Student: The target is a probable acyltransferase.

Target sequence: METQYVTLFTDAPLTLDSGATLADVTIAYETYGELSPNRDNAILVCHALSGTAHAAGYHSPESRKPGWWDHYIGPGKPFDTDRFFVISSNNIGGCNGTTGPSSINPETGRPWGLKFPMITIGDIVRAQHALVEFLGVKKLLCVAGGSMGGMQAAQWALDYPEQVASCVCIAATPRLSAQNIAFNAVARQAIMADPHFNGGDYYDLPGDPEPRQRPANGLALARMMAHITYLSEQGLHEKFGRRLQDRESLSYGFETDFAVESYLMYQGSKFVHQFDANTYLYITKAMEYFDPFPPPKRPPDAWPHATPNSWS

Starting binder: MFEIISITVRPGPDSPVYLELLIILLPGSRLDDILSEDDAIELARDYFRERFPGYDNFEIVEIRRF

The two are predicted to dock like this:
Amino acid sequence: METQYVTLFTDAPLTLDSGATLADVTIAYETYGELSPNRDNAILVCHALSGTAHAAGYHSPESRKPGWWDHYIGPGKPFDTDRFFVISSNNIGGCNGTTGPSSINPETGRPWGLKFPMITIGDIVRAQHALVEFLGVKKLLCVAGGSMGGMQAAQWALDYPEQVASCVCIAATPRLSAQNIAFNAVARQAIMADPHFNGGDYYDLPGDPEPRQRPANGLALARMMAHITYLSEQGLHEKFGRRLQDRESLSYGFETDFAVESYLMYQGSKFVHQFDANTYLYITKAMEYFDPFPPPKRPPDAWPHATPNSWS
Amino acid sequence: MFEIISITVRPGPDSPVYLELLIILLPGSRLDDILSEDDAIELARDYFRERFPGYDNFEIVEIRRF
């Protein structure tokens, strides 16, 4: 399996919901299976905040992990590649091959950093639509994703209803709650207060004598907070309880004593090697702005049967 | 405009921990054209297992249509 790249919006720029524009947008994507002669067997899968274009299979024999939805995409799996042409792409504003804050700003010759324009879930979907058309797909059989990927799937149904047959939204919310927004705001403050954040200008430059320091501590804290919000209080208690990790007694210091503490430290440290702090800022704002039922035809804040915090 | 199928997955019927999968069907579309109901249920279960790794067992507690 190999990530493919295409540069779109070369003749006319992508117009963003903010009113800003992006030209020459490179999109990283992968495809699994074959597009039918009728061009009507395509499925778009949308990754969550921390995902990539690599949704299934292995990049090489040396790879230790398959794509993020390998259990669902492949021969005889729910997204059966013997029947369907499955498409996965990295979002605009992302950090895994698609144009985002770490990409070179053509006006300056330097990484965009915080000069990158604000993006929305709608903008992500608009870029995906251009990719789908580039691949020769006329109508998607399904757009599917979990969490932020589910927001993208729902947005497809709103923006391109004649070009999508179905959407599968897993654990998605029509709006983040005030509590979700509050946690994201604290997470962004953690990133921006990191001594190495440097106004978003932390990318390595040609000719620098040393690699630049990245805001790793702030990004790790942001990820730790996200993991707390992923589990309910009861879920955290059931998974970890008050068990100690790698010790038989309390340290009576500020060492990590409890299994839940070790879990958070691991999740934070792992994430900083895989993700970009500026992308975290942009994507959390995009999720906060998401509203699948904009005025004037807005239904209630949720589907008739919705979760307590977003769909009720 | 939309037909919505909601599948709710829980470790048990009274558990406060749950996950919802929504399938939005545009006019003229049928679920069976893409996924069987059993495949959709399994997708919800597998996503739940990945999201909440401390839970080994869970059930479909509700399937609703709107």

Tutor: All structures and outcomes here are computed predictions, with no experiment to confirm them.

Student: What does p.Leu26Pro + p.Tyr55Phe + p.Phe66Met do to the starting binder, our first template?

Tutor: It is predicted to impair binding severely. Binder Leu26, in a loop, makes a backbone hydrogen bond with target Ala165, which disappears with proline, a residue lacking an amide hydrogen. That is a plausible cause, but Phe55 also loses target Glu238, and Met66 loses target His305.

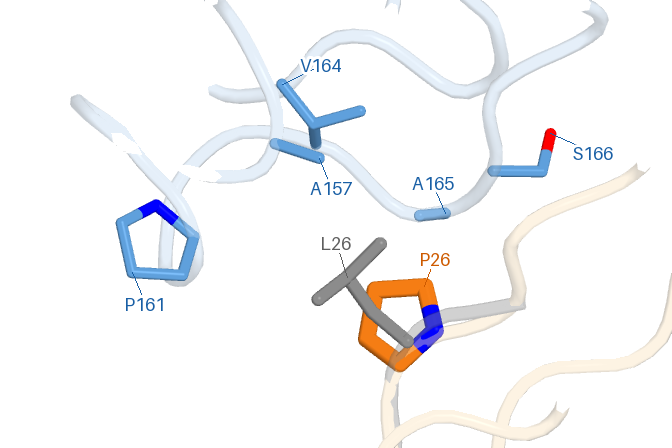
The p.Leu26Pro site near target Pro161 and Ala165, with the old side chain gray, the new one orange and target residues blue. The close-ups each come from a single predicted structure, whose polar contacts are dashed; a bond that most other predictions lack is treated as absent in the text.

Student: And p.Glu20Gln + p.Leu21Ala + p.Tyr55Ala?

Tutor: This step is predicted to impair binding. The binder's second strand keeps its backbone bond from position 20 to target Ala171. However, Ala21 no longer reaches target Val168, and Ala55 leaves target Gly235 and Glu238. Shortening these side chains probably costs useful packing.

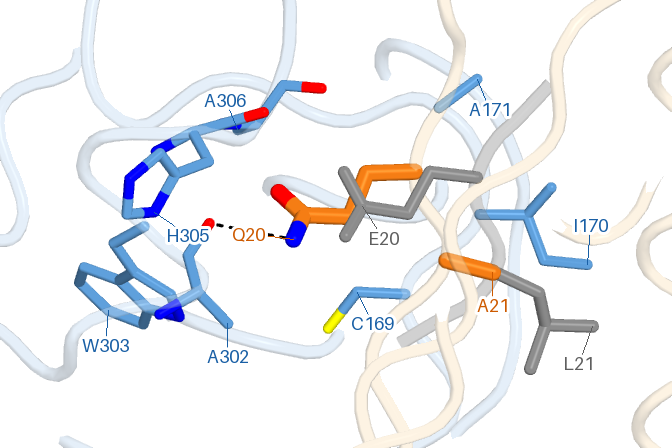
Mutations p.Glu20Gln + p.Leu21Ala beside target Ile170, Ala171 and Ala306.

Student: What about p.Glu20Asp + p.Tyr47Trp + p.Phe66Leu?

Tutor: Impaired binding is the prediction. Trp47, on the binder helix, adds contacts with target Ala48, Trp69 and Ser147, but binder Leu19, Leu21 and Leu22 each lose packing. The strand's losses may outweigh the larger ring's gains.

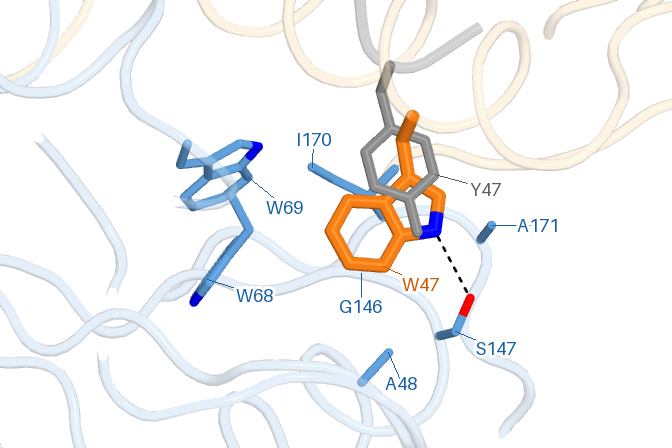
Mutation p.Tyr47Trp among target Ala48, Trp69, Ser147 and Ile170.

Student: How does p.Leu21Trp fare?

Tutor: It is predicted to impair binding greatly. The tryptophan still lies against target Val168 and Ile170, while neighboring binder Leu22 loses target Trp311. The ring may be too bulky here, though the contacts hardly explain so large an effect.

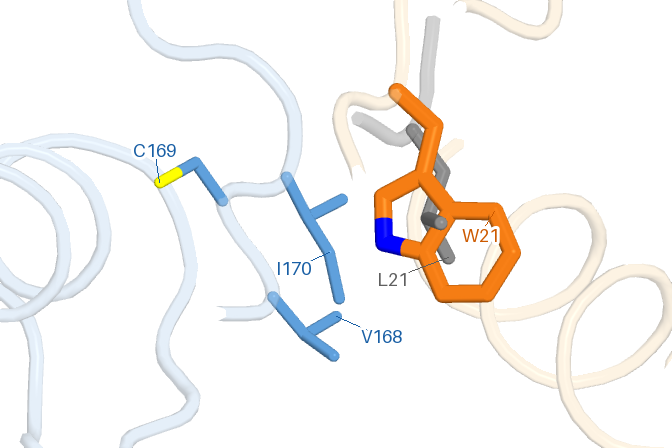
Mutation p.Leu21Trp against target Val168 and Ile170.

Student: And p.Leu43Ile?

Tutor: Predicted binding is essentially unchanged, so the template stays. This binder helix position keeps target Tyr72, Phe79 and Ile170 and adds Trp69, while binder Leu21 and Ile23 lose target Val168. The hydrophobic patch seems to accept either isomer.

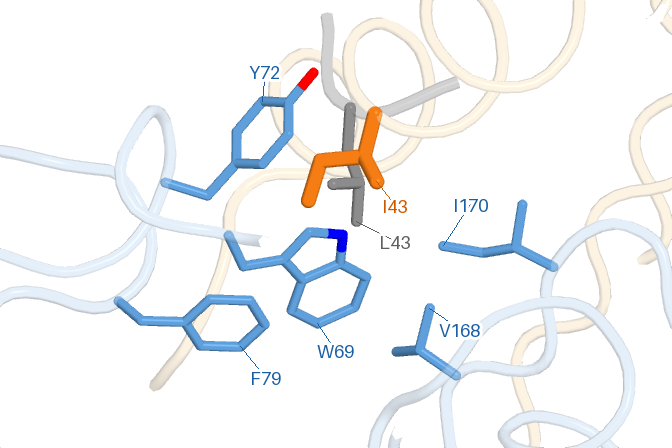
Mutation p.Leu43Ile with target Trp69, Tyr72, Phe79 and Ile170.

Student: What happens with p.Leu35Lys?

Tutor: This mutation is predicted to impair binding drastically. Binder Leu35 rests its loop side chain on target Pro78 and Phe79; with lysine, the binder cannot be placed reliably. A charge probably suits that nonpolar surface poorly.

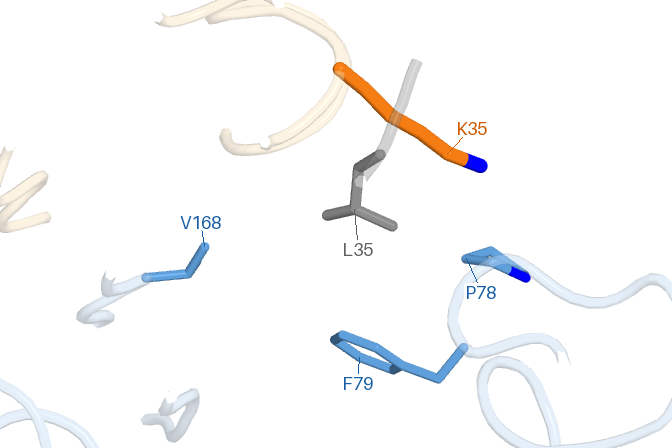
The p.Leu35Lys site near target Pro78 and Phe79.

Student: And p.Pro16Leu + p.Pro53Asp?

Tutor: The pair is predicted to impair binding. Binder Asp53 gains a salt bridge with target Lys239, while position 16 loses a marginal contact with target Gln234. The contacts do not explain the result; perhaps both prolines help hold their loops in shape.

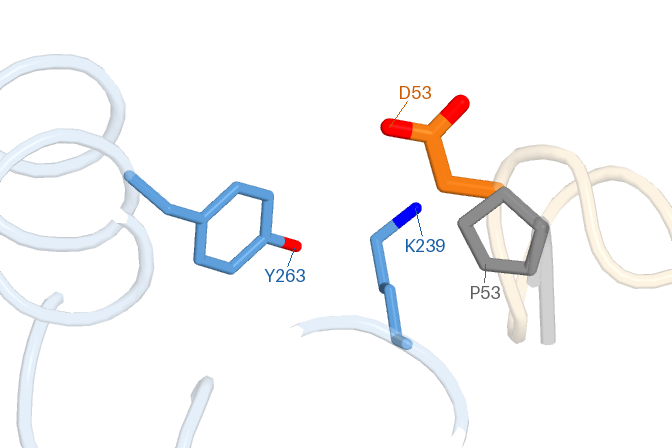
Mutation p.Pro53Asp with target Lys239 and Tyr263.

Student: What comes of p.Tyr47Trp + p.Arg51His?

Tutor: Binding is predicted to stay about level, leaving the starting design as the template. Binder Trp47 reaches target Trp68 and Trp69 and hydrogen-bonds to Ser147, but His51 only grazes target Tyr230, where arginine rests more fully. Gains and losses may cancel.

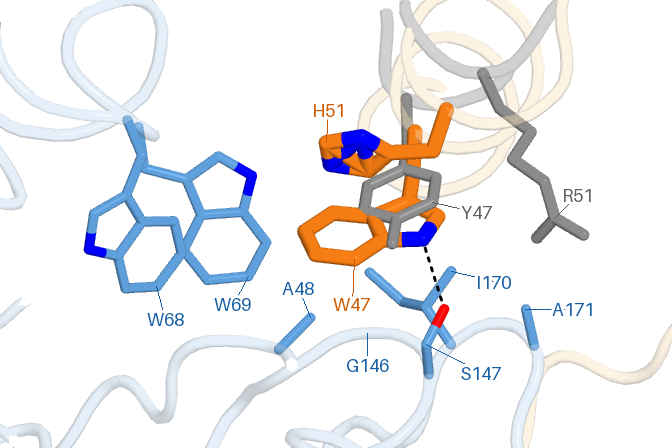
Mutations p.Tyr47Trp + p.Arg51His near target Trp68, Trp69 and Ser147.

Student: And p.Glu42Arg?

Tutor: It is predicted to improve binding greatly, and becomes the template. On the binder helix, Glu42 has no lasting target contact, whereas arginine brushes target Tyr72 and Pro78. Binder Ile24 also gains target Trp311. These small changes do not account for the size of the gain, although longer reach or reversed charge may contribute.

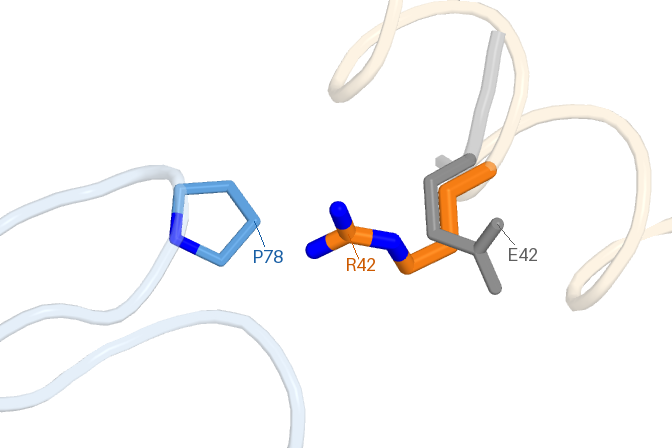
Mutation p.Glu42Arg beside target Pro78.

Student: On that template, what does p.Leu26Gln + p.Asp46Leu + p.Gly54Gln do?

Tutor: It makes no appreciable difference to predicted binding and is not kept. Binder Gln26 retains the backbone bond with target Ala165 and adds a hydrogen bond to the backbone of target Pro161. Binder Leu46 still lies on target Tyr72 but gives up aspartate's hydrogen bond, possibly an even trade.

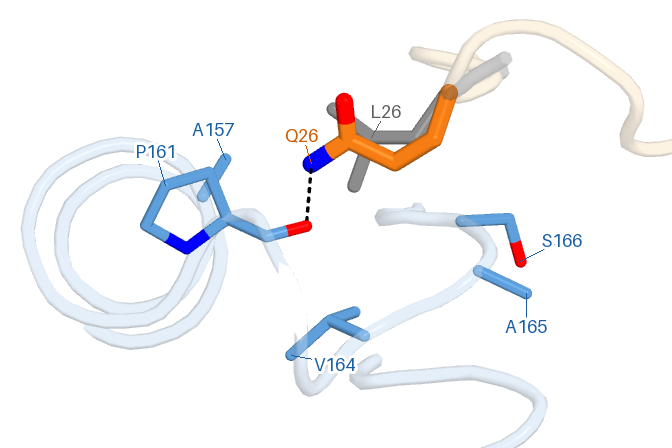
Mutation p.Leu26Gln with target Pro161, Val164 and Ala165.

Student: What about p.Asp33Lys + p.Leu35Ile + p.Arg51Lys?

Tutor: Together they are predicted to impair binding sharply. The binder shifts position: Lys33 and Lys51 form hydrogen bonds with target Arg83 and Ser147, respectively, but binder Leu21 and Ile23 lose their hydrophobic partners. The polar gains apparently cannot compensate, and no single mutation can be blamed.

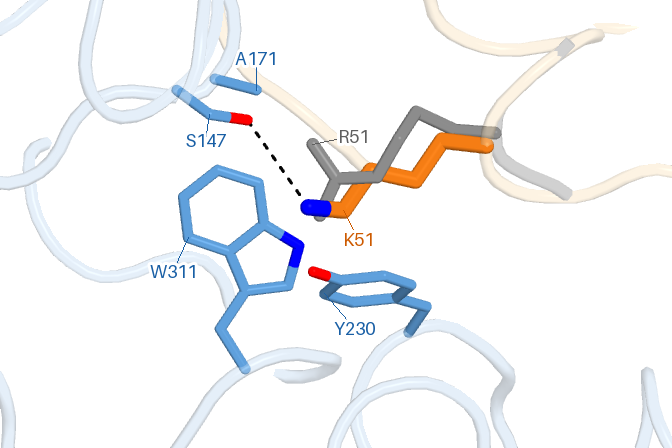
Mutation p.Arg51Lys near target Ser147 and Tyr230.

Student: And p.Leu26Phe + p.Ser29Asp + p.Leu43Val?

Tutor: Severely impaired binding is predicted. In the template, binder Leu26 and Ser29 both hydrogen-bond to the backbone of target Ala165, and Leu43 covers target Tyr72 and Ile170. The variant has no dependable placement, so added bulk, new charge and reduced packing all remain possible causes.

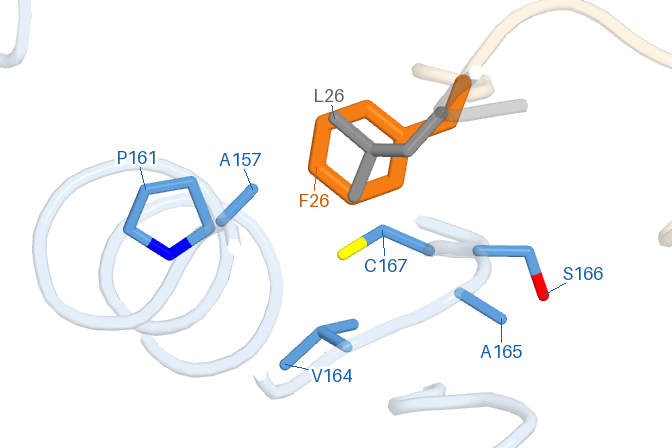
The p.Leu26Phe site near target Pro161, Val164 and Ala165.

Student: How does p.Asp46Leu + p.Gly54Gln fare?

Tutor: Predicted binding holds roughly steady, and the template stands. Binder Leu46 stays against target Tyr72, and Gln54 merely skims target Gly235. Binder Arg42 gains target Gly76 and Lys77, perhaps offset by Ile24 losing target Trp311 and Asp39 losing target Pro78.

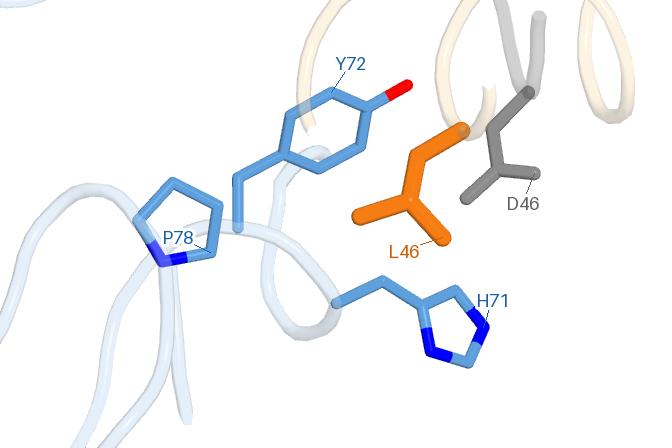
Mutation p.Asp46Leu beside target His71 and Tyr72.

Student: And p.Leu26Gln + p.Leu43Ile + p.Asp46Leu?

Tutor: This step is predicted to improve binding, and all three join the template. Binder Gln26 adds hydrogen bonds to target Lys139 and the Pro161 backbone, which leucine's side chain cannot make. Ile43 trades target Ile170 for Pro78 and Phe79, while Leu46 spans target His71 and Tyr72, plausibly a good nonpolar match for these rings. Each mutation also appears in a neutral step, so the benefit may depend on the combination.

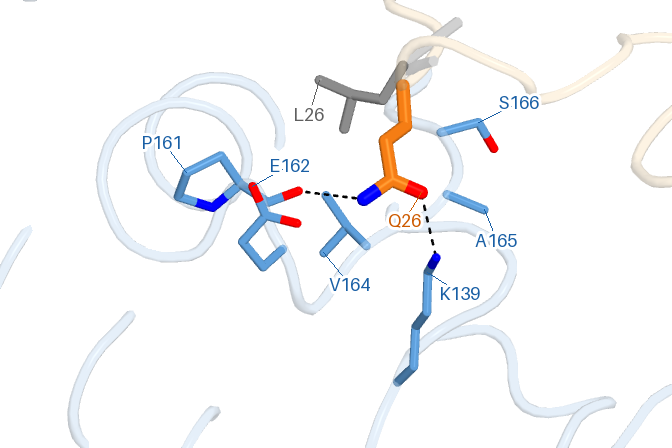
Mutation p.Leu26Gln with target Lys139, Pro161 and Ala165.

Student: What does p.Phe2Ile + p.Gly54Gln do?

Tutor: Improved binding is predicted, and both enter the template. Near the binder's amino terminus, position 2 moves from target Pro161 to Trp311 and Ser312. Binder Gln54 reaches target Lys239, where glycine has no stable contact. Gln54 also appears in neutral steps, which hints at a role for Ile2, but neither is tested alone.

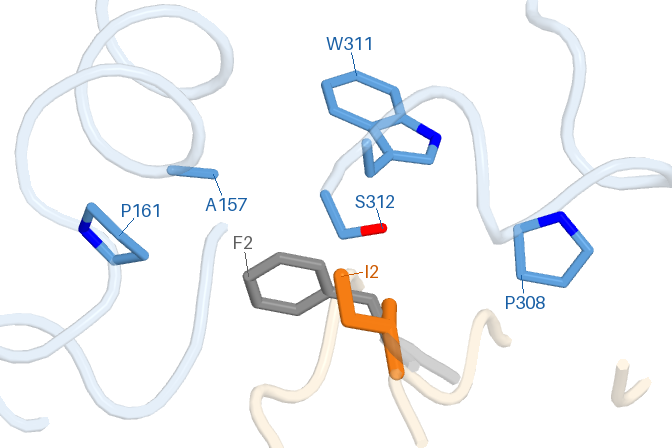
Mutation p.Phe2Ile with target Pro161, Trp311 and Ser312.

Student: And p.Glu20Asp + p.Tyr47Trp?

Tutor: They are predicted to impair binding. Both positions keep their partners, but binder Ile2 loses target Trp311, and binder Ile4 and Phe66 lose target His305. Both steps containing this pair fare worse, whereas Trp47 with His51 is neutral, so Asp20, a poor strand former, may be the liability.

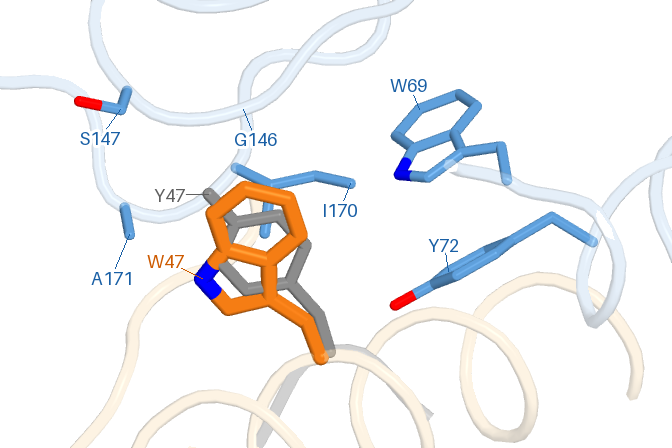
Mutation p.Tyr47Trp among target Trp69, Tyr72, Gly146 and Ile170.

Student: What about p.Ile23Ala?

Tutor: It is predicted to impair binding. In the binder's second strand, Ile23 sits against target Val168, which alanine scarcely reaches, and adjacent Ile24 loses its packing with target Cys167. A larger, branched side chain probably supports both the strand and its fit.

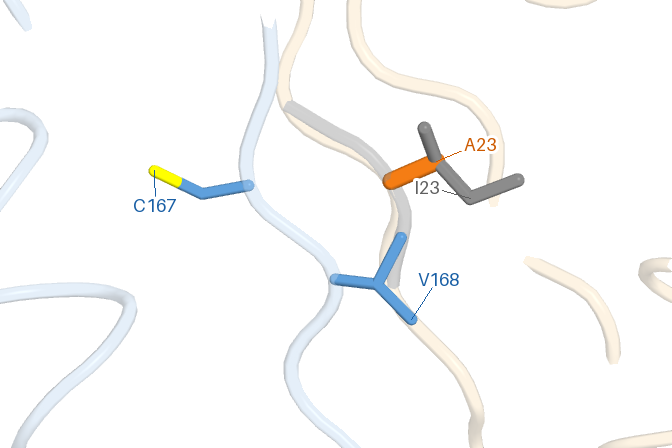
Mutation p.Ile23Ala beside target Cys167 and Val168.

Student: Which design is best overall?

Tutor: The one carrying p.Phe2Ile + p.Leu26Gln + p.Glu42Arg + p.Leu43Ile + p.Asp46Leu + p.Gly54Gln. It is predicted to bind far better than the start, with a confidently modelled interface.

Final binder: MIEIISITVRPGPDSPVYLELLIILQPGSRLDDILSEDDAIRIARLYFRERFPQYDNFEIVEIRRF

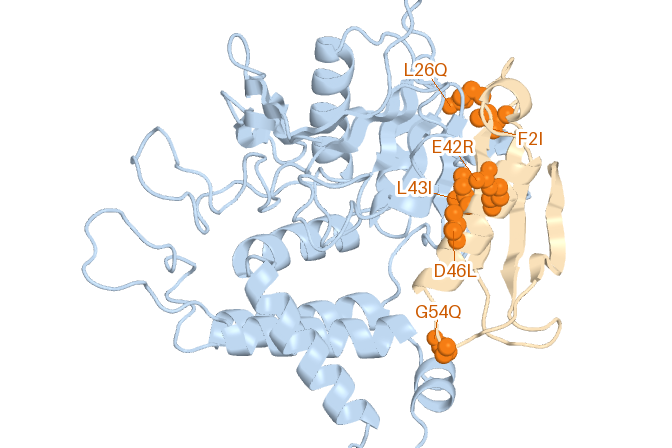
The final complex, with the target pale blue, the binder pale orange and side chains that differ from the start as orange spheres.

Student: What does this target want from a binder?

Tutor: The predictions favor a strand paired with the target's own, with binder positions 20, 22, 24 and 26 making backbone bonds to target Ala171, Cys169, Cys167 and Ala165. Medium-sized hydrophobic side chains, binder Leu21 and Ile23, cover target Val168 and Ile170. Alongside, binder Leu35, Ile43, Leu46 and Tyr47 meet the ring-rich surface around target Trp69, Tyr72 and Phe79.

On the binder, arginine at 42 is the clearest single gain. Gln26 with Ile43 and Leu46, and Ile2 with Gln54, are favored as groups. The predictions argue against tryptophan at 21, alanine at 23 and lysine at 35. Less certainly, since the evidence comes from combined mutations, they disfavor proline or phenylalanine at 26, aspartate at 20, alanine at 21 and replacing the prolines at 16 and 53.